Variants of a minibinder against a DUF4334 domain-containing protein

The target is a DUF4334 domain-containing protein, represented by this sequence: MNTKDFLSLSRSELRSLLENGHPIDPGALDDSEYRGVSLGLPAPIVAMTWLTFRKTFRRDPTTGALRGWNVRMQQAGLDGPREPMCDARGKPRCFGFYEVRDGRAYDMPVAARHGLVIDYNLAGENGRLDPIRLGRDPLVSLDEGRVDRLLGWTYLDLGLARVGTPSYFLLEREGPLSYVP

The starting design is a 72-residue minibinder: MEKLYKKLYKFLKPRNEELARVLKDAYFFYEMAVDSLDNSDIDPGEAESLKEEAKSVYLRIAKALVEEAESQ

Structure prediction before any mutation:
């Protein structure tokens, strides 16, 4: 199944891939970046947000925790140049910082506790009013024992309840980190 | 909800583009939660309760963003 084939999957098919996905060794993710592709969202919503983005993983050398951030990307389609959006100083625009935890520590509305969870509430870099802090992304590997292709999904932790979203994403490994904010 | 969002966005954007972006993200998350609940098998009473909770969270964020913009 190539990248374009994922764009045509239903939410039910994406949920099945997530729940039947494989555990991820968090150590295999350190010092890496991935091309992200949004899945499961209606075209108008993708147009309001993004089709492609970058996700990153970096172990904090002080605490040992696996952390990361998202990078805003120029929207050039799946086959276009993969260039970050940059600020006035020419630095990639980063947002949505997180810490990665074992999925078994979470009560989630999907059967994917065997994977990891990207937790946006555990990173102080996100603004105190930023709604991304509500986000939790269960994350699994599509290929057993490998980290080349990962599948993620976002649910919201509202405090008293957890609510799923239609938002899935594919991560395709691109190599070591090119920028650390 | 959409009419209020558009009004608040027009208020925030000329004052602080980052706060306007945060409002847009909060409204987007609210809409995604509602869409998920509308397409779920959850008891209708429970789904309405969760929609009200999602709405409450959005409105609290929106209020805080407006207050932040007004304090500048």

All structures here are computer models, and every effect on binding is predicted from them rather than measured.

The first trial puts phenylalanine in place of Leu65, in the binder's third helix, and is predicted to be very harmful. The leucine rests against target Leu129, whereas the variant cannot be placed reliably on the target. The aromatic ring may fit this spot poorly.

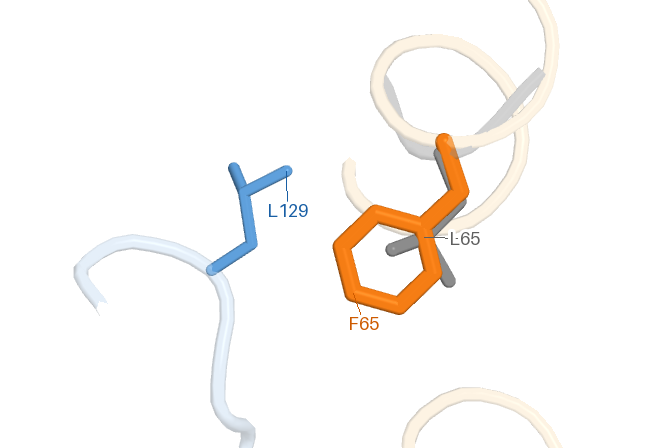
Phenylalanine in place of Leu65, overlaid on the earlier pose near target Leu129, with the old side chain gray, the new one orange and the target blue. Throughout, dashed lines are the polar contacts of just the one model drawn; the text follows the consensus of the predictions, so the two can differ.

With isoleucine in place of Phe29, in the binder's second helix, the modelled interaction gets stronger. Isoleucine keeps the ring's contacts with target Pro131 and Leu156 but gives up target Ile132, while binder Leu50 now meets target Val163. The smaller hydrophobic side chain may let the helices settle differently. This variant becomes the running best.

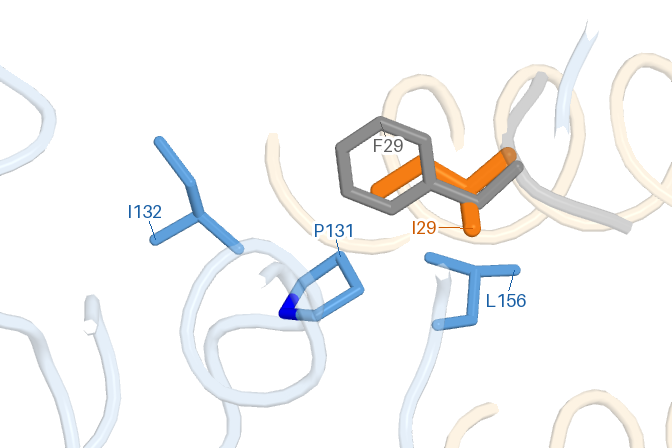
Isoleucine in place of Phe29, with target Pro131, Ile132 and Leu156.

The third trial combines phenylalanine in place of Ile29, glutamate in place of Met32 and lysine in place of Glu67. The modelled interaction gets much weaker, and no dependable binding arrangement emerges. Binder Met32 had lain against target Thr165 and Pro166, while binder Glu67 had no lasting contact. Burying a charge at position 32 is a plausible cause, though the trial does not isolate it.

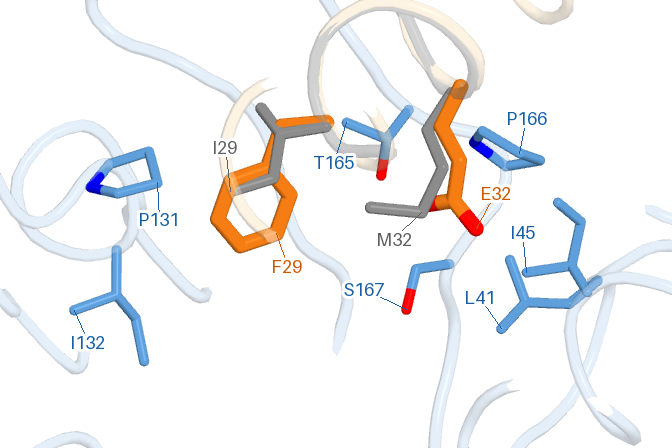
Glutamate in place of Met32 and phenylalanine in place of Ile29, overlaid on the earlier pose near target Pro131, Thr165 and Pro166.

Alanine in place of Ile29 is predicted to be very harmful. The binder's placement becomes uncertain, probably because a methyl group cannot cover target Pro131 and Leu156 as isoleucine and phenylalanine do.

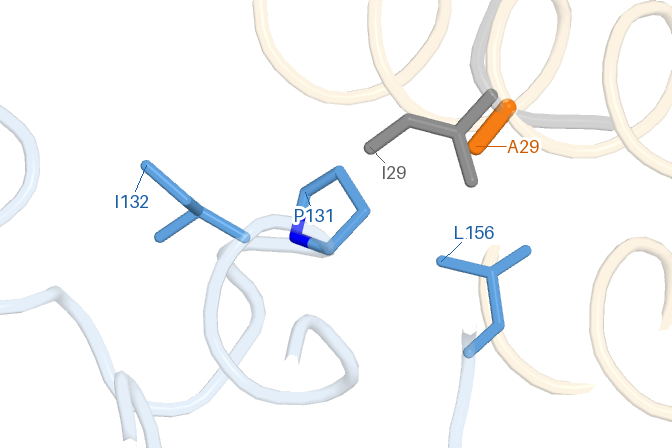
Alanine in place of Ile29, with target Pro131, Ile132 and Leu156.

Lysine in place of Leu65 makes the modelled interaction much weaker. Lysine only grazes target Leu129, which also loses its contact with binder Ala64. Binder Val22 gains packing against target Pro131, but binder Glu18 comes near the similarly charged target Asp130. Together with the phenylalanine result, this suggests that position 65 needs a medium-sized aliphatic side chain.

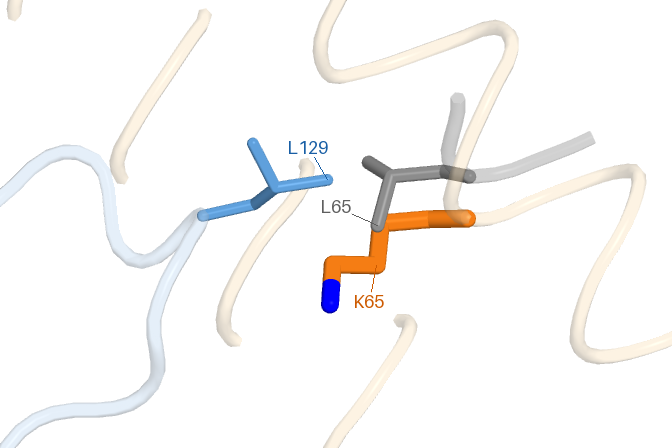
Lysine in place of Leu65, with target Leu129.

The sixth trial, leucine in place of Lys24 in the second helix, is predicted to be very harmful. The lysine just brushes target Met48, and the leucine makes no consistent contact. So small a difference does not explain the result.

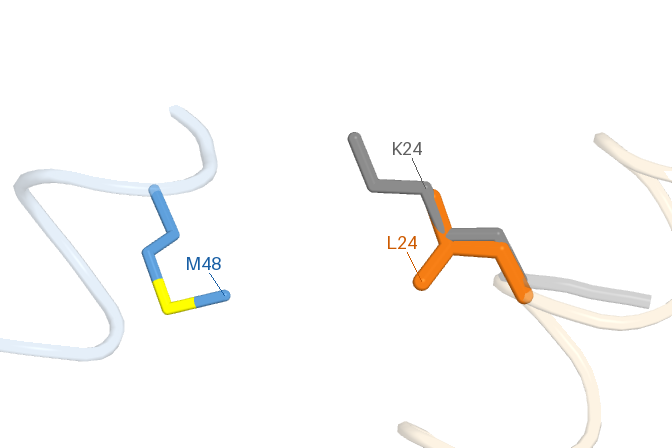
Leucine in place of Lys24, with target Met48.

Next come glycine in place of Val22, lysine in place of Leu50 and glycine in place of Ala54. The modelled interaction gets far weaker, with no reliable placement of the binder. The valine and alanine had touched the target only lightly, while the leucine lay against target Val163. The glycines may destabilize the second and third helices, and lysine brings a charge to a nonpolar contact, but these effects cannot be separated.

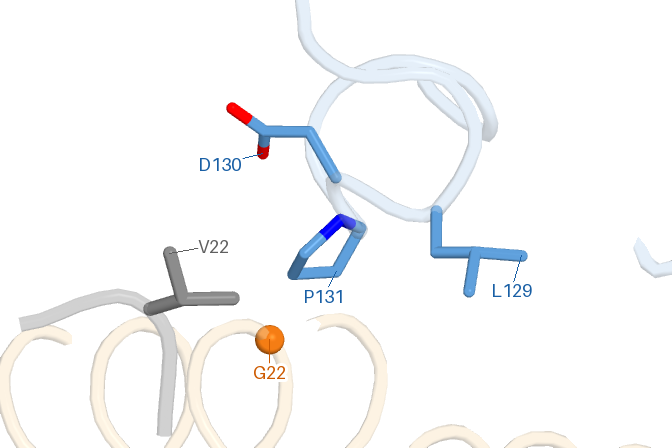
Glycine in place of Val22, with target Leu129, Asp130 and Pro131.

Phenylalanine in place of Met32, valine in place of Ala33 and methionine in place of Leu50 are together predicted to be very harmful. The original residues all face the target stretch from Val163 to Pro166, and the variant finds no convincing fit. Added bulk at binder positions 32 and 33 may crowd this surface.

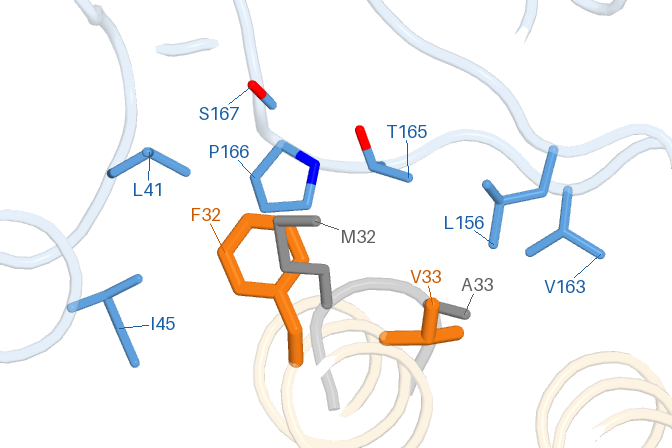
Phenylalanine in place of Met32 and valine in place of Ala33, near target Val163, Thr165 and Pro166.

With glycine in place of Arg21, leucine in place of Ala33 and methionine in place of Leu50, the modelled interaction gets much weaker. Glycine forms a backbone hydrogen bond to target Arg72 but forfeits the arginine's salt bridge to target Asp130. The new leucine reaches target Leu156 and Val163, while the methionine holds no steady contact. The binder shifts, and its Met32, Ser36 and Leu37 part from target Pro166, Thr165 and Val163, respectively. The new contacts apparently cannot make up for those displaced.

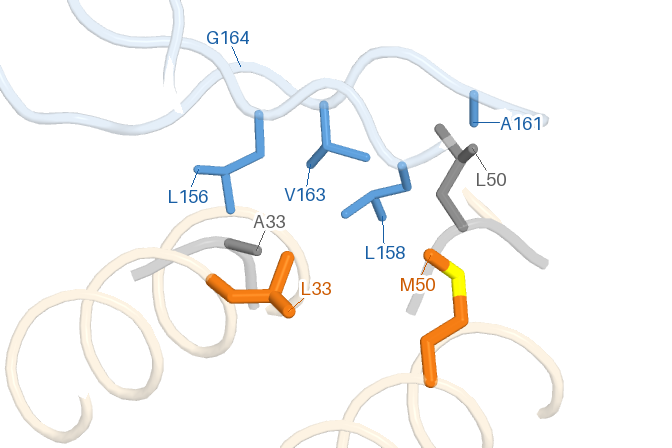
Leucine in place of Ala33 and methionine in place of Leu50, near target Leu156 and Val163.

The tenth trial puts tryptophan in place of Val22 and is predicted to be helpful. Where valine only skimmed a target loop, the indole lies against that loop's Gly127, Leu129, Asp130 and Pro131 and hydrogen-bonds to the aspartate. Binder Glu68 gains contact with target Leu129, although binder Arg21 loses its salt bridge and binder Ile61 and Ala64 lose their packing on the loop. A broad ring bearing a hydrogen-bond donor seems to suit this partly polar surface. The mutation joins Ile29 in the running best.

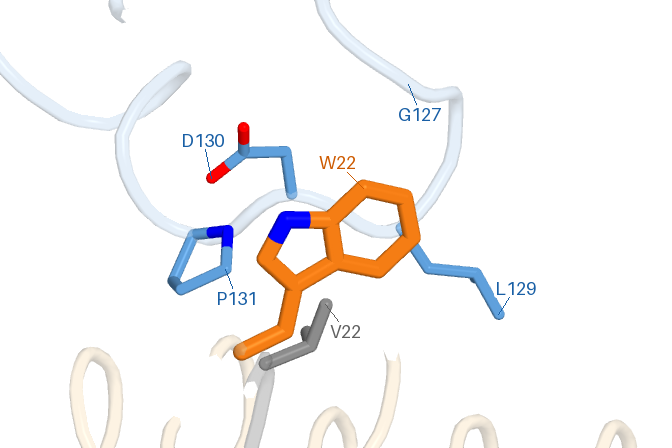
Tryptophan in place of Val22, with target Gly127, Leu129, Asp130 and Pro131.

Next come valine in place of Phe28, phenylalanine in place of Ile29 and leucine in place of Glu53, and the modelled interaction gets stronger. Valine keeps the contact with target Thr49 and adds target Met48, against which binder Tyr5, Lys24 and Tyr27 now also gather. Phenylalanine regains target Ile132. In the third helix, leucine extends the glutamate's contact with target Leu158 to target Leu160 and Ala161, plausibly a better match for this nonpolar loop. No one mutation can be credited, and all three enter the running best.

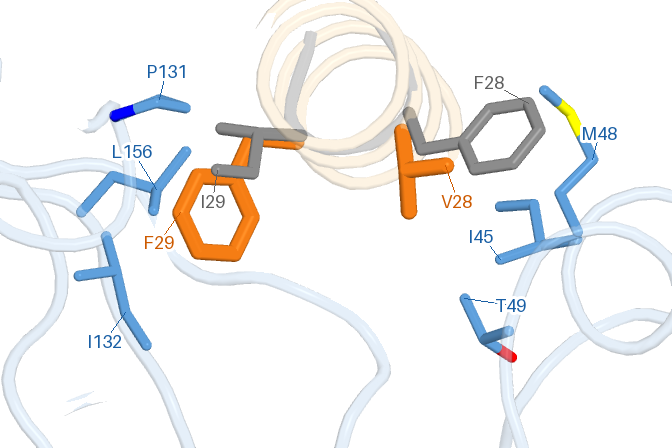
Phenylalanine in place of Ile29 and valine in place of Phe28, near target Met48, Thr49, Pro131, Ile132 and Leu156.

The twelfth trial brings valine in place of Asp25, leucine in place of Tyr27 and alanine in place of Met32, a set predicted to be very harmful. Although it removes a negative charge near target Asp130, no trustworthy complex results. The tyrosine had touched target Met48, and the methionine had spanned target Leu41, Ile45, Thr165, Pro166 and Ser167. Lost packing may outweigh any electrostatic relief.

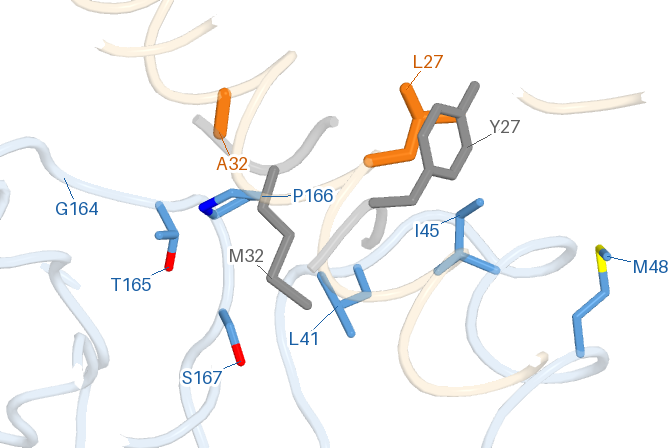
Alanine in place of Met32 and leucine in place of Tyr27, near target Leu41, Ile45, Met48 and Pro166.

Tyrosine in place of Trp22 is predicted to be harmless, with no clear gain. It still covers target Leu129, Asp130 and Pro131, but lacks the hydrogen bond and the contact with target Gly127. Aromatic packing therefore seems to matter more than that bond. The running best keeps tryptophan.

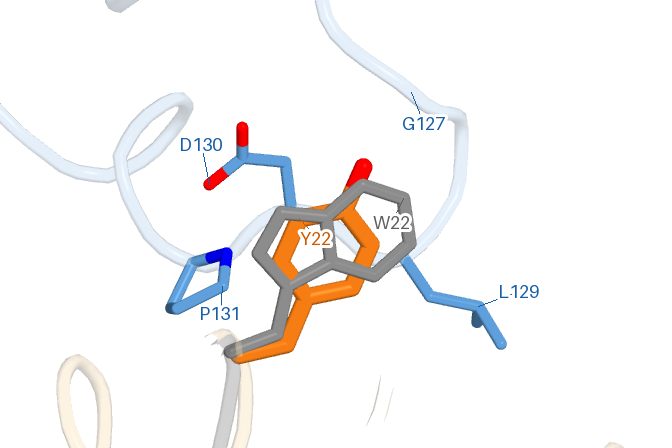
Tyrosine in place of Trp22, with target Gly127, Leu129, Asp130 and Pro131.

Alanine in place of Arg21, alanine in place of Ser36 and valine in place of Leu50 leave the modelled interaction about unchanged. Position 21 no longer holds a positive charge near target Arg72. Position 36 loses its hydrogen bond to the backbone of target Gly164 but stays against target Thr165. Valine preserves the contact with target Val163, which binder Ala33 now shares. Small gains and losses may cancel, and these mutations are not carried forward.

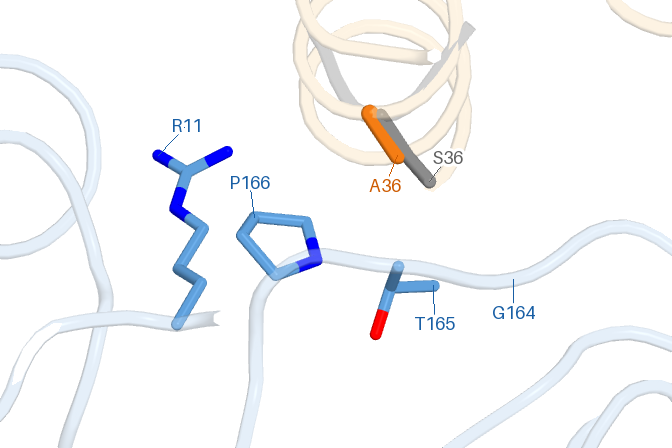
Alanine in place of Ser36, near target Gly164 and Thr165.

Histidine in place of Val28 is predicted to be very harmful. Valine sat against target Met48 and Thr49, whereas the variant has no well-defined position on the target. Since phenylalanine was also accommodated here, polarity is a likelier cause than size.

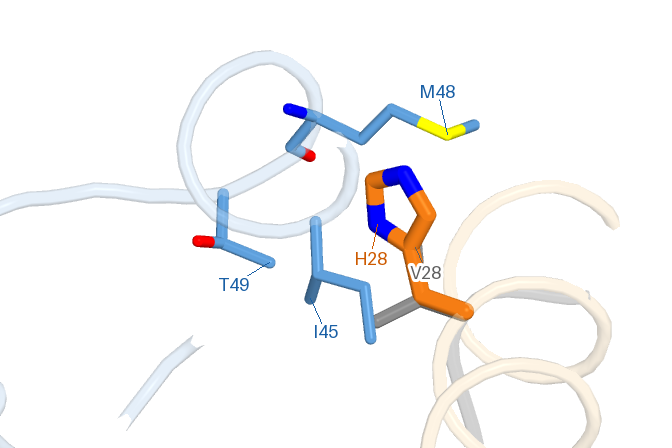
Histidine in place of Val28, overlaid on the earlier pose near target Ile45, Met48 and Thr49.

With glutamine in place of Met32, the modelled interaction gets far weaker and the binder's placement becomes unreliable. Glutamine is about as long as methionine, so its polar amide is the probable mismatch in a site lined by target Leu41, Ile45 and Pro166.

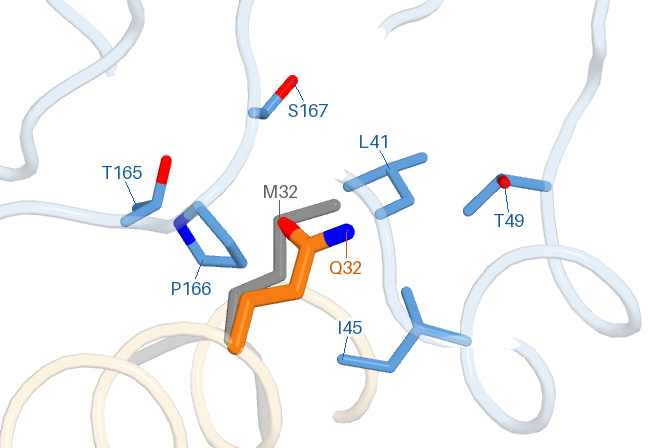
Glutamine in place of Met32, overlaid on the earlier pose near target Leu41, Ile45, Thr165 and Pro166.

The best design overall comes from the eleventh trial. It has a confidently modelled interface and a predicted interaction far stronger than that of the start, from which it differs by Trp22, Val28 and Leu53. Its sequence is: MEKLYKKLYKFLKPRNEELARWLKDAYVFYEMAVDSLDNSDIDPGEAESLKELAKSVYLRIAKALVEEAESQ

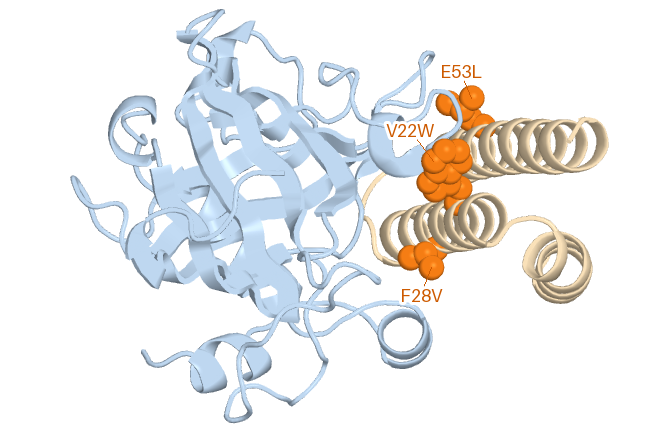
The final complex, with the target pale blue, the binder pale orange and side chains that differ from the start as orange spheres.

The predictions favor a largely hydrophobic face on the binder's second and third helices. On the second, they favor an aromatic ring at position 22 against the target's Leu129 to Pro131, and a nonpolar residue at 28 beside target Met48 and Thr49. Position 29 suits isoleucine or phenylalanine against target Pro131 and Leu156, and position 32 suits methionine among target Leu41, Ile45 and Pro166. On the third helix, they favor leucine or valine at 50 against target Val163 and leucine at 65 against target Leu129. Leucine at 53 fits the loop around target Leu160, although it was tested only in combination.

The predictions disfavor polar or charged replacements at binder positions 28, 32 and 65, as well as alanine at 29, phenylalanine at 65 and leucine at 24. Glycines within the helices and extra bulk at 33 also look risky, on the weaker evidence of combined mutations.